Side-chain changes in a minibinder against a DUF2441 domain-containing protein

The site on this target, a DUF2441 domain-containing protein from Allisonella histaminiformans, poses a mixed chemical problem. Methionines, isoleucines, prolines and aromatic rings form a nonpolar surface bordered by charged residues, so a binder must cover the first without leaving the second unpaired. All structures here, and the effect of every mutation, are computed rather than measured.

Target sequence: MNLVKDKIFYHLDTKNFFEPGKSYSIGEKHNPFFAFYERFVPGVMTISNKPNDLMHEMMKYIRERIYEDERLKINPALPSRLKCLWVLPEEHLAERLQYWTGQLNSRKLVKLSCSGNVHRADQRFLLTQPFNFPMQRYMSHKYWSGEMMDEINQTANEEILFTGEIKVLEIMPINL

Starting binder, 73 residues: SDLMDRFFDAFFRFYNKNKSRMNADDVAILFKHHLAIYDAIRDGESKETIRAKFRAMMDAFGDDDESLLDFLN

Predicted starting complex, target first:
């Protein structure tokens, strides 16, 4: 069971959506990371004139469709990658932030009290190209099982997906 | 191998064969066809329906190579 109640997590926020003391419900709408795909219509919204760049973006979306469909088969109560909030656990937070140093520019560290569903997964099971569907299905099952690829690299590769209710406890600037 | 596996192989063979003459709008159209066929297979639609959808994609790009449909056999 991957339920938590009033558990402390952290989030790296680039969108300035969160305000101290406010509560939010996570899991009903596509998160900003995947909102792009809701608006993707030929001839209307294109991020590149190069066919290979556009195909690369489409391969990422095809992967996310495979992972979402496999989630629904395995356990629909697991947080959807399309709708979740990515969070960091409190333990070893300073070390975890070092792994994200290249992505910390203009981000704020948001301290949260979270009540809902969590899923811990190894991000190394996220294949970047969907050319081989059996391999994508195999890797998606590893991702949704919560299996870690090895014992020693877990902190560097762990991602935690959350859906449920959050309360913003504190917002801190991040200095690199 | 399962039908979805064979579809992905056939689709990317089709894409690689035709990609040199596709602009970005063509790729976006291709992507809509991929999703429609993916959804049809996922939802257990008939092989005849899936064949028609794959052929509609082939027709959109002027490819009449019937061997691309062999994954349905």
């Amino acid at each position: 069971m991957n339920l938590v109640k009033d558990k402390i997590f952290y989030h790296l926020d680039t969108k300035n959506f969160f305000e101290p003391g406010k509560s939010y419900s996570i899991g009903e709408k596509h998160n900003p990371f995947f909102a792009f795909y809701e608006r993707f219509v030929p001839g209307v919204m294109t991020i590149s004139n190069k066919p290979n760049d556009l195909m690369h973006e489409m391969m990422k979306y095809i992967r996310e469709r495979i992972y979402e469909d496999e989630r629904l088969k395995i356990n629909p109560a697991l947080p959807s990658r399309l709708k979740c909030l990515w969070v960091l656990p409190e333990e070893h937070l300073a070390e975890r932030l070092q792994y994200w140093t290249g992505q910390l520019n203009s981000r704020k560290l948001v301290k949260l009290s979270c009540s809902g569903n969590v899923h811990r997964a190894d991000q190394r099971f996220l294949l970047t190209q969907p050319f081989n569907f059996p391999m994508q299905r195999y890797m998606s099952h590893k991702y949704w099982s919560g299996e870690m690829m090895d014992e020693i690299n877990q902190t560097a590769n762990e991602e935690i997906l959350f859906t449920g209710e959050i309360k913003v406890l504190e917002i801190m600037p991040i200095n690199l | 191998s399962d039908l979805m596996d064979r579809f992905f192989d056939a689709f990317f063979r089709f894409y690689n064969k035709n990609k040199s003459r596709m602009n970005a709008d063509d790729v976006a159209i291709l992507f809509k066809h991929h999703l429609a066929i993916y959804d049809a297979i996922r939802d257990g639609e008939s092989k005849e329906t899936i064949r028609a959808k794959f052929r509609a994609m082939m027709d959109a790009f002027g490819d009449d190579d019937e061997s691309l449909l062999d994954f349905l056999n």

The binder engages the site through two helices. On the first, Phe8 and Phe12 cover nonpolar ground and Asp5 pairs with target Arg137. On the second, Val27, Phe31 and Leu35 face a target helix, while Tyr38, Asp39 and Arg42 meet its charged end. Each round mutates the incumbent, the best binder so far, and is compared with it.

Round 1 changes phenylalanine 12 to tryptophan, tyrosine 15 to lysine and tyrosine 38 to isoleucine, and the variant is predicted to bind much more weakly. It cannot be placed reliably on the target. The original rings lie against target Met59 and Phe131, Met55, and Ile66 and Asp69, respectively. Isoleucine cannot reproduce Tyr38's hydrogen bond to Asp69, but the three effects cannot be separated.

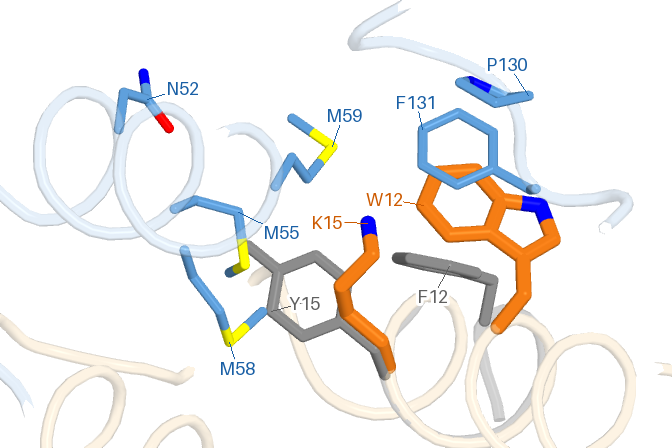
Phenylalanine 12 to tryptophan and tyrosine 15 to lysine near target Met55, Met59 and Phe131, with old side chains gray, new ones orange and target residues blue. Throughout, dashed lines are the polar contacts of just the one model drawn; only those that persist from model to model count as bonds in the text.

In round 2, phenylalanine 8 to histidine leaves predicted binding about the same. The smaller, more polar ring keeps target Ile62 but gives up Ile66 and Phe133. Binder Phe11 and His34 pick up target Met58, which may offset this and other losses. The starting design stays in place.

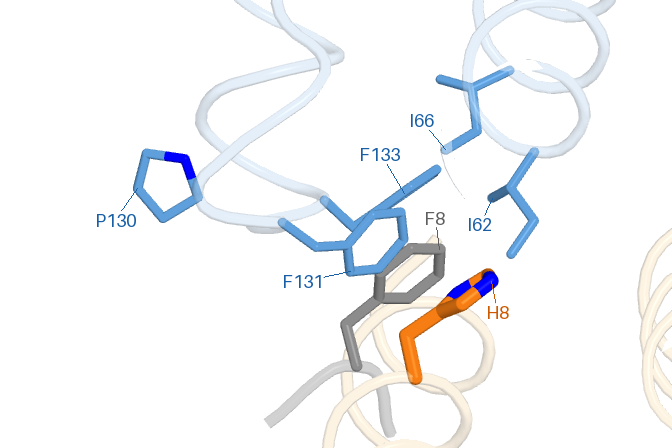
Phenylalanine 8 to histidine beside target Ile62, Ile66 and Phe133.

Round 3, phenylalanine 8 to leucine, gives a design predicted to bind far more weakly. No dependable pose emerges, so contacts cannot show why a nonpolar replacement fares worse than histidine beside target Ile62, Ile66 and Phe133.

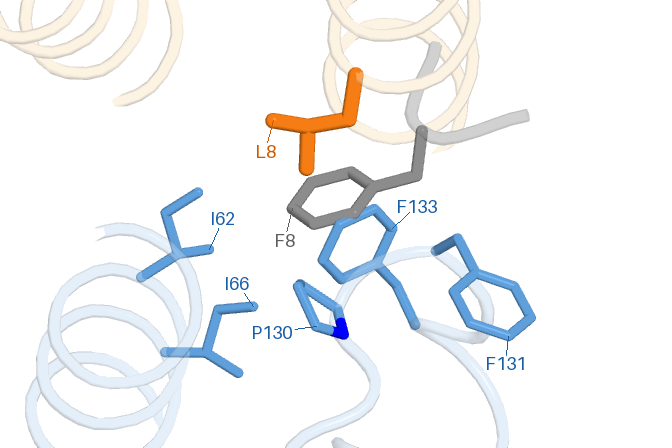
Phenylalanine 8 to leucine beside target Ile62, Ile66 and Phe133.

Round 4 combines aspartate 2 to serine, asparagine 23 to threonine and alanine 28 to valine, and the result is predicted to bind more tightly. Ser2 only grazes target Arg137, and position 23 brushes target Pro51 before and after. On the second helix, Ala28 reaches just target Pro42, whereas Val28 adds Val41 and Met58. Fuller nonpolar packing is a plausible cause, although valine is not tested alone. All three mutations pass into the new incumbent.

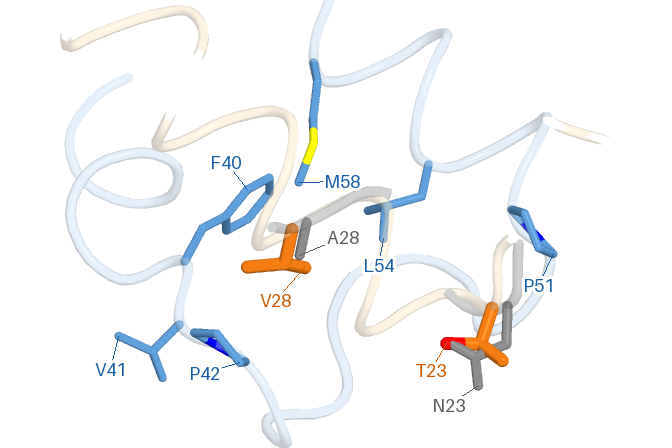
Alanine 28 to valine and asparagine 23 to threonine, with target Val41, Pro42, Pro51 and Met58.

With phenylalanine 31 to valine in round 5, the binder is again predicted to bind more tightly. Valine gives up the ring's contacts with target Phe40 and Tyr61, keeps Met58 and Ile62, and gains Met55. Binder Asp25 now meets target Pro42, and binder Leu35 takes up target Ile62 as Phe8 leaves it. The smaller side chain may let the second helix seat more closely. This variant becomes the incumbent.

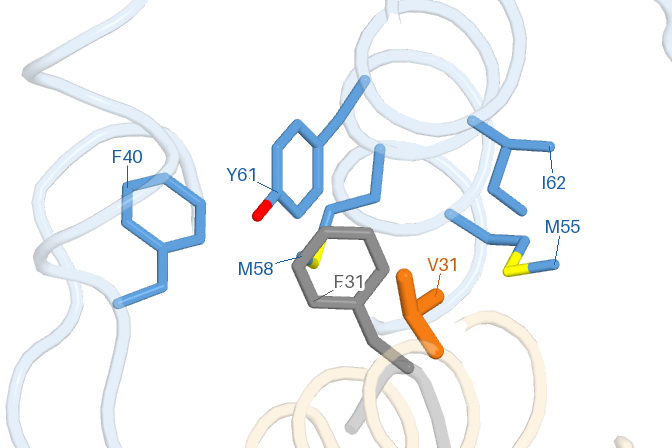
Phenylalanine 31 to valine among target Phe40, Met55, Met58, Tyr61 and Ile62.

Round 6 brings phenylalanine 8 to leucine, phenylalanine 12 to tyrosine and valine 28 to leucine, a set predicted to bind more weakly. Positions 8 and 12 both lose target Pro130, and position 8 also trades Ile66 for Phe131. Leu28 extends to target Leu54, but binder Val31 and Leu35 let go of target Met55 and Ile62, respectively. Round 3 makes Leu8 a suspect, without clearing the others.

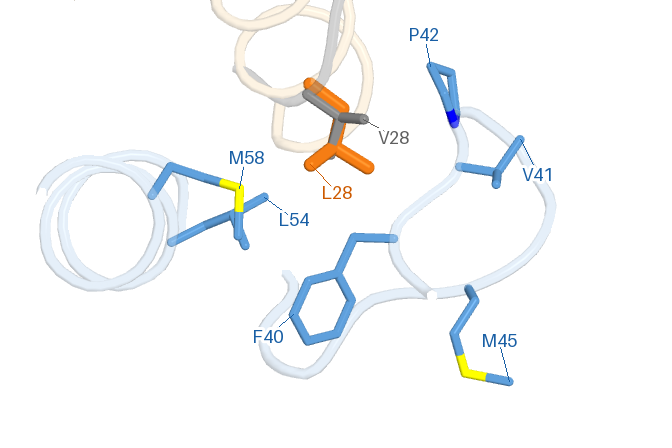
Valine 28 to leucine near target Phe40, Val41, Pro42, Leu54 and Met58.

In round 7, phenylalanine 11 to leucine, valine 28 to threonine and lysine 32 to glutamate yield a binder predicted to bind much more weakly. Position 11 exchanges a glancing contact with target Met55 for packing against Phe131. Thr28, with a hydroxyl in place of a methyl, retains only a faint contact with target Val41, and Glu32 lacks the lysine's hydrogen bond to the target Phe40 backbone. Binder Asp25 and Ile29 also leave target Pro42, suggesting that the helix has lost its hold on this loop.

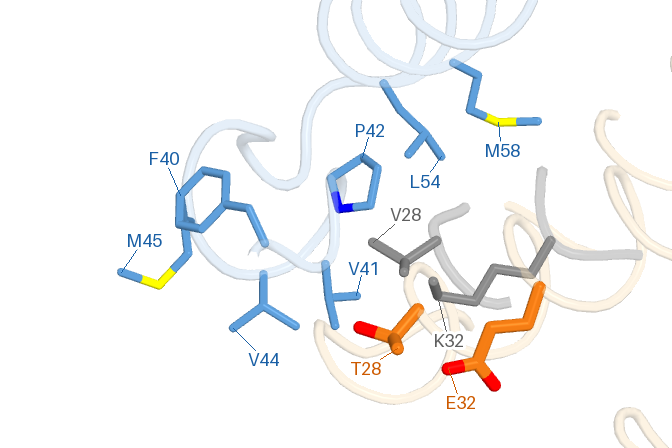
Valine 28 to threonine and lysine 32 to glutamate beside target Phe40, Val41 and Pro42.

After leucine 35 to glutamine in round 8, the design is predicted to bind far more weakly. Leucine rests against target Tyr61, Ile62 and Arg65. Glutamine keeps only Tyr61 of these, hydrogen bonding to it and to the target Glu38 backbone. The pose shifts, pulling binder Met4 off target Phe133 and binder Ala24 off target Asn49. The new polar bonds apparently do not repay the lost packing.

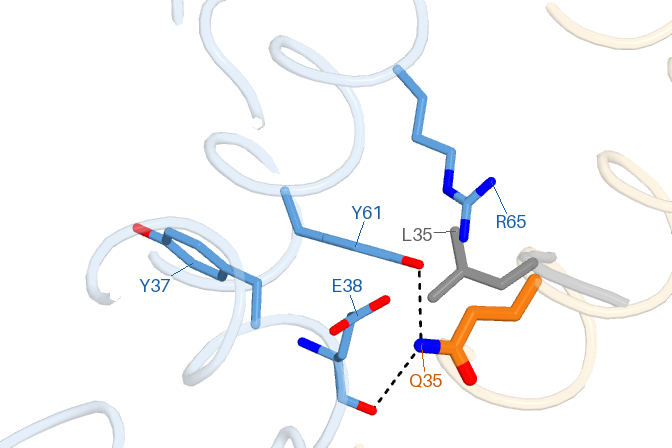
Leucine 35 to glutamine near target Glu38, Tyr61 and Arg65, with the old binder laid onto the new pose.

Round 9 introduces aspartate 5 to phenylalanine, threonine 23 to phenylalanine and aspartate 25 to tyrosine, which together are predicted to make the design bind much more weakly. Position 5 forfeits target Pro134 and its salt bridge with Arg137, while position 25 forfeits target Pro42 and a hydrogen bond to the Gly43 backbone. Phe23 still only skims target Pro51. Two polar anchors thus give way to rings that find little to cover.

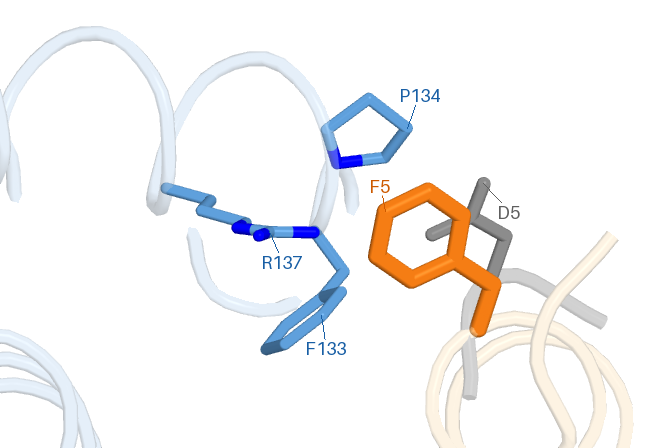
Aspartate 5 to phenylalanine near target Phe133, Pro134 and Arg137.

Round 10 takes phenylalanine 11 to leucine alone, with no appreciable change in predicted binding. Leu11 and binder Tyr15 gain target Phe131, while binder Asp39 comes near the like charge of target Asp69. Phe11 is retained, and the loss in round 7 now points toward position 28, position 32 or both.

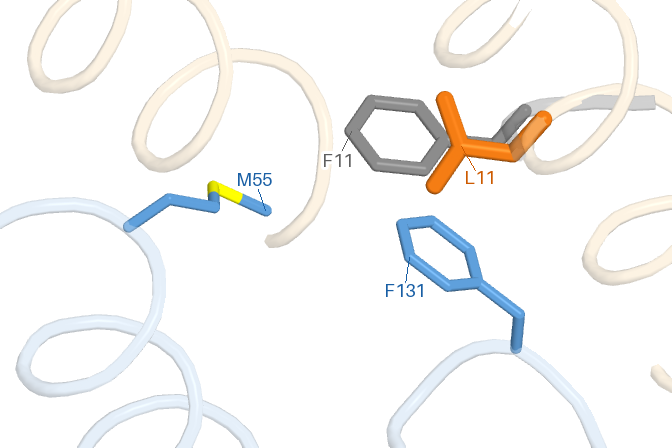
Phenylalanine 11 to leucine with target Met55 and Phe131.

Phenylalanine 8 to arginine, in round 11, is predicted to make the design bind far more weakly. Of the ring's target partners, Ile66, Pro130 and Phe133, only the last remains. A charge without a partner may be costly in these nonpolar surroundings.

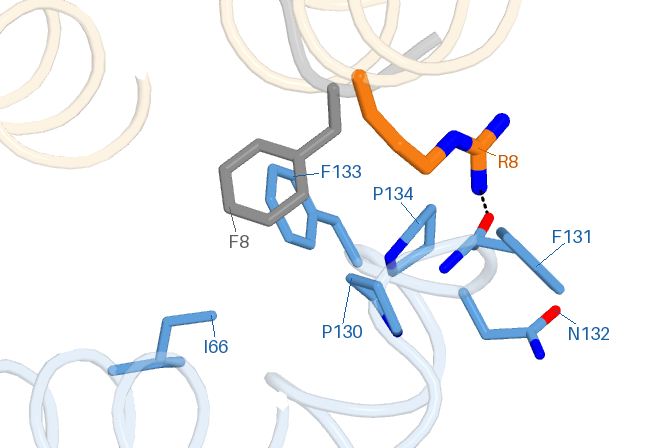
Phenylalanine 8 to arginine near target Ile66, Pro130 and Phe133.

Round 12 changes tyrosine 38 to lysine, and this binder too is predicted to bind much more weakly. Tyrosine covers target Ile66 and both packs against and hydrogen bonds to Asp69. Lysine forms a salt bridge with Asp69, but abandons Ile66 and lies against the positively charged target Arg65. Repulsion and lost packing probably outweigh the ion pair.

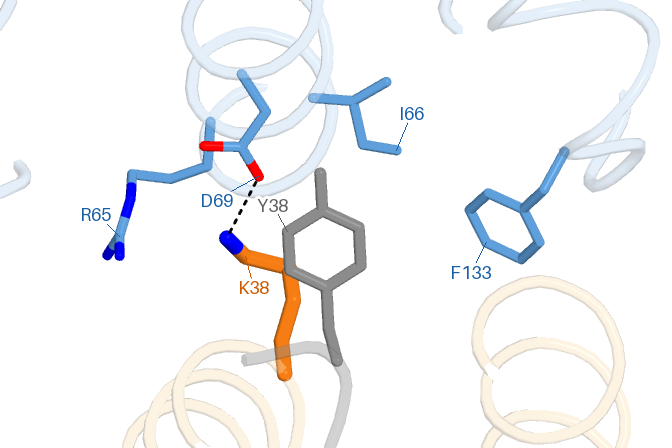
Tyrosine 38 to lysine among target Arg65, Ile66 and Asp69.

For phenylalanine 8 to glycine in round 13, predicted binding is essentially unchanged, and Phe8 stays. Glycine makes only marginal contact with target Phe131, which binder Phe11 and His34 now pack against, perhaps in compensation. The ring therefore seems dispensable, and lost packing alone cannot explain the leucine and arginine results.

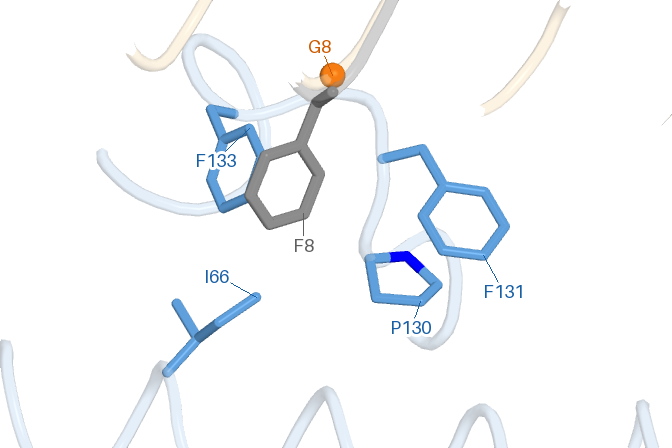
Phenylalanine 8 to glycine near target Ile66, Pro130, Phe131 and Phe133.

Round 14 joins leucine 30 to phenylalanine, aspartate 39 to glutamine and arginine 42 to phenylalanine in a variant predicted to bind far more weakly. Its position on the target is uncertain. The mutations enlarge a side chain lying against target Met55 and remove the charges that pair with target Arg65 and Asp69, and any of these changes could contribute.

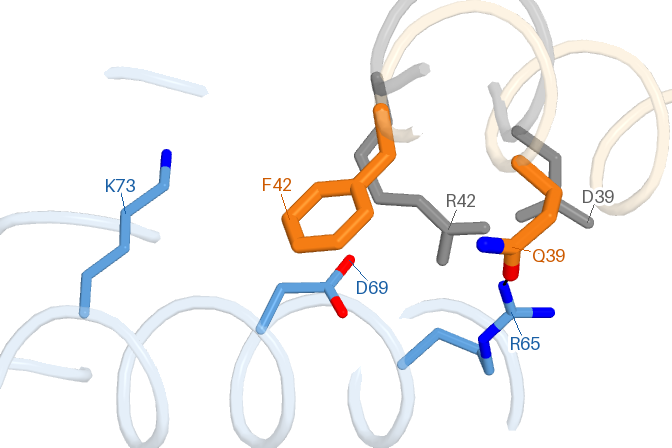
Arginine 42 to phenylalanine and aspartate 39 to glutamine near target Arg65 and Asp69.

In round 15, reverting threonine 23 to asparagine makes little difference to predicted binding. Either loop residue merely brushes target Pro51. Thr23 is kept, but the gain in round 4 more likely comes from Val28 or Ser2.

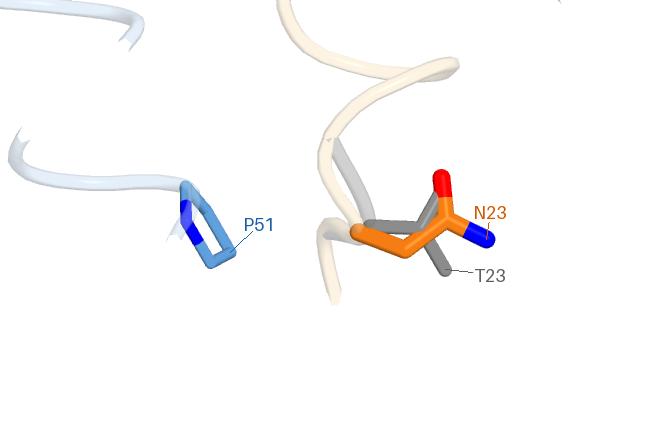
Threonine 23 to asparagine beside target Pro51.

Round 16 makes phenylalanine 12 to leucine, alanine 24 to phenylalanine and valine 31 to phenylalanine, and the product is predicted to bind much more weakly. Leu12 loses target Pro130, and Phe24 trades target Met45 for Leu54. Phe31 regains target Phe40 and Tyr61 but drops Met55, while binder Asp25 detaches from target Pro42 and Gly43. This agrees with round 5, though the other mutations may share the cost.

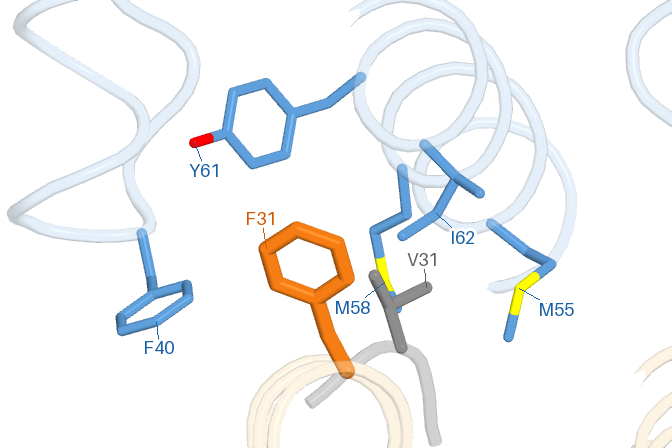
Valine 31 to phenylalanine among target Phe40, Met55, Met58, Tyr61 and Ile62.

The best design overall is that of round 5, carrying Ser2, Thr23, Val28 and Val31. It is predicted to bind much more tightly than the start, with a confidently modelled interface.

Final binder: SSLMDRFFDAFFRFYNKNKSRMTADDVVILVKHHLAIYDAIRDGESKETIRAKFRAMMDAFGDDDESLLDFLN

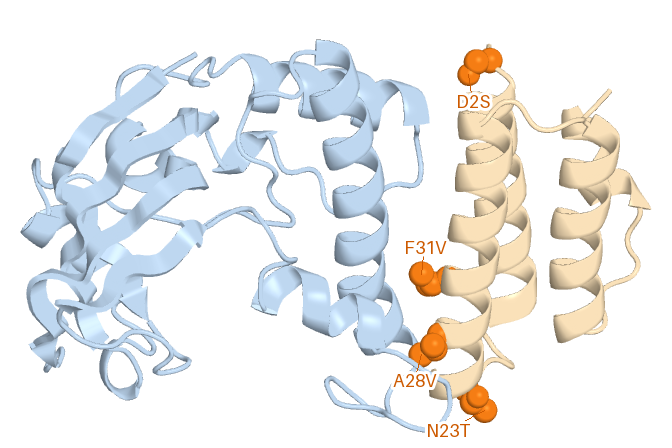
The final complex, with the target pale blue, the binder pale orange and side chains that differ from the start as orange spheres.

The predictions favor compact nonpolar side chains along the binder's second helix: valine at 31 against target Met55, Met58 and Ile62, leucine at 35 against Tyr61, Ile62 and Arg65, and probably valine at 28 against the Phe40 to Pro42 loop. Tyrosine suits position 38, covering target Ile66 while hydrogen bonding to Asp69. On the weaker evidence of combined mutations, they also favor keeping Phe12 on target Pro130 and Phe131, the backbone hydrogen bonds made by Asp25 and Lys32, and the salt bridges from Asp5, Asp39 and Arg42 to target Arg137, Arg65 and Asp69, respectively. Positions 11 and 23 tolerate the conservative changes tested alone, and position 8 accepts histidine or glycine. The predictions disfavor leucine or arginine at 8, phenylalanine at 31, glutamine at 35 and lysine at 38.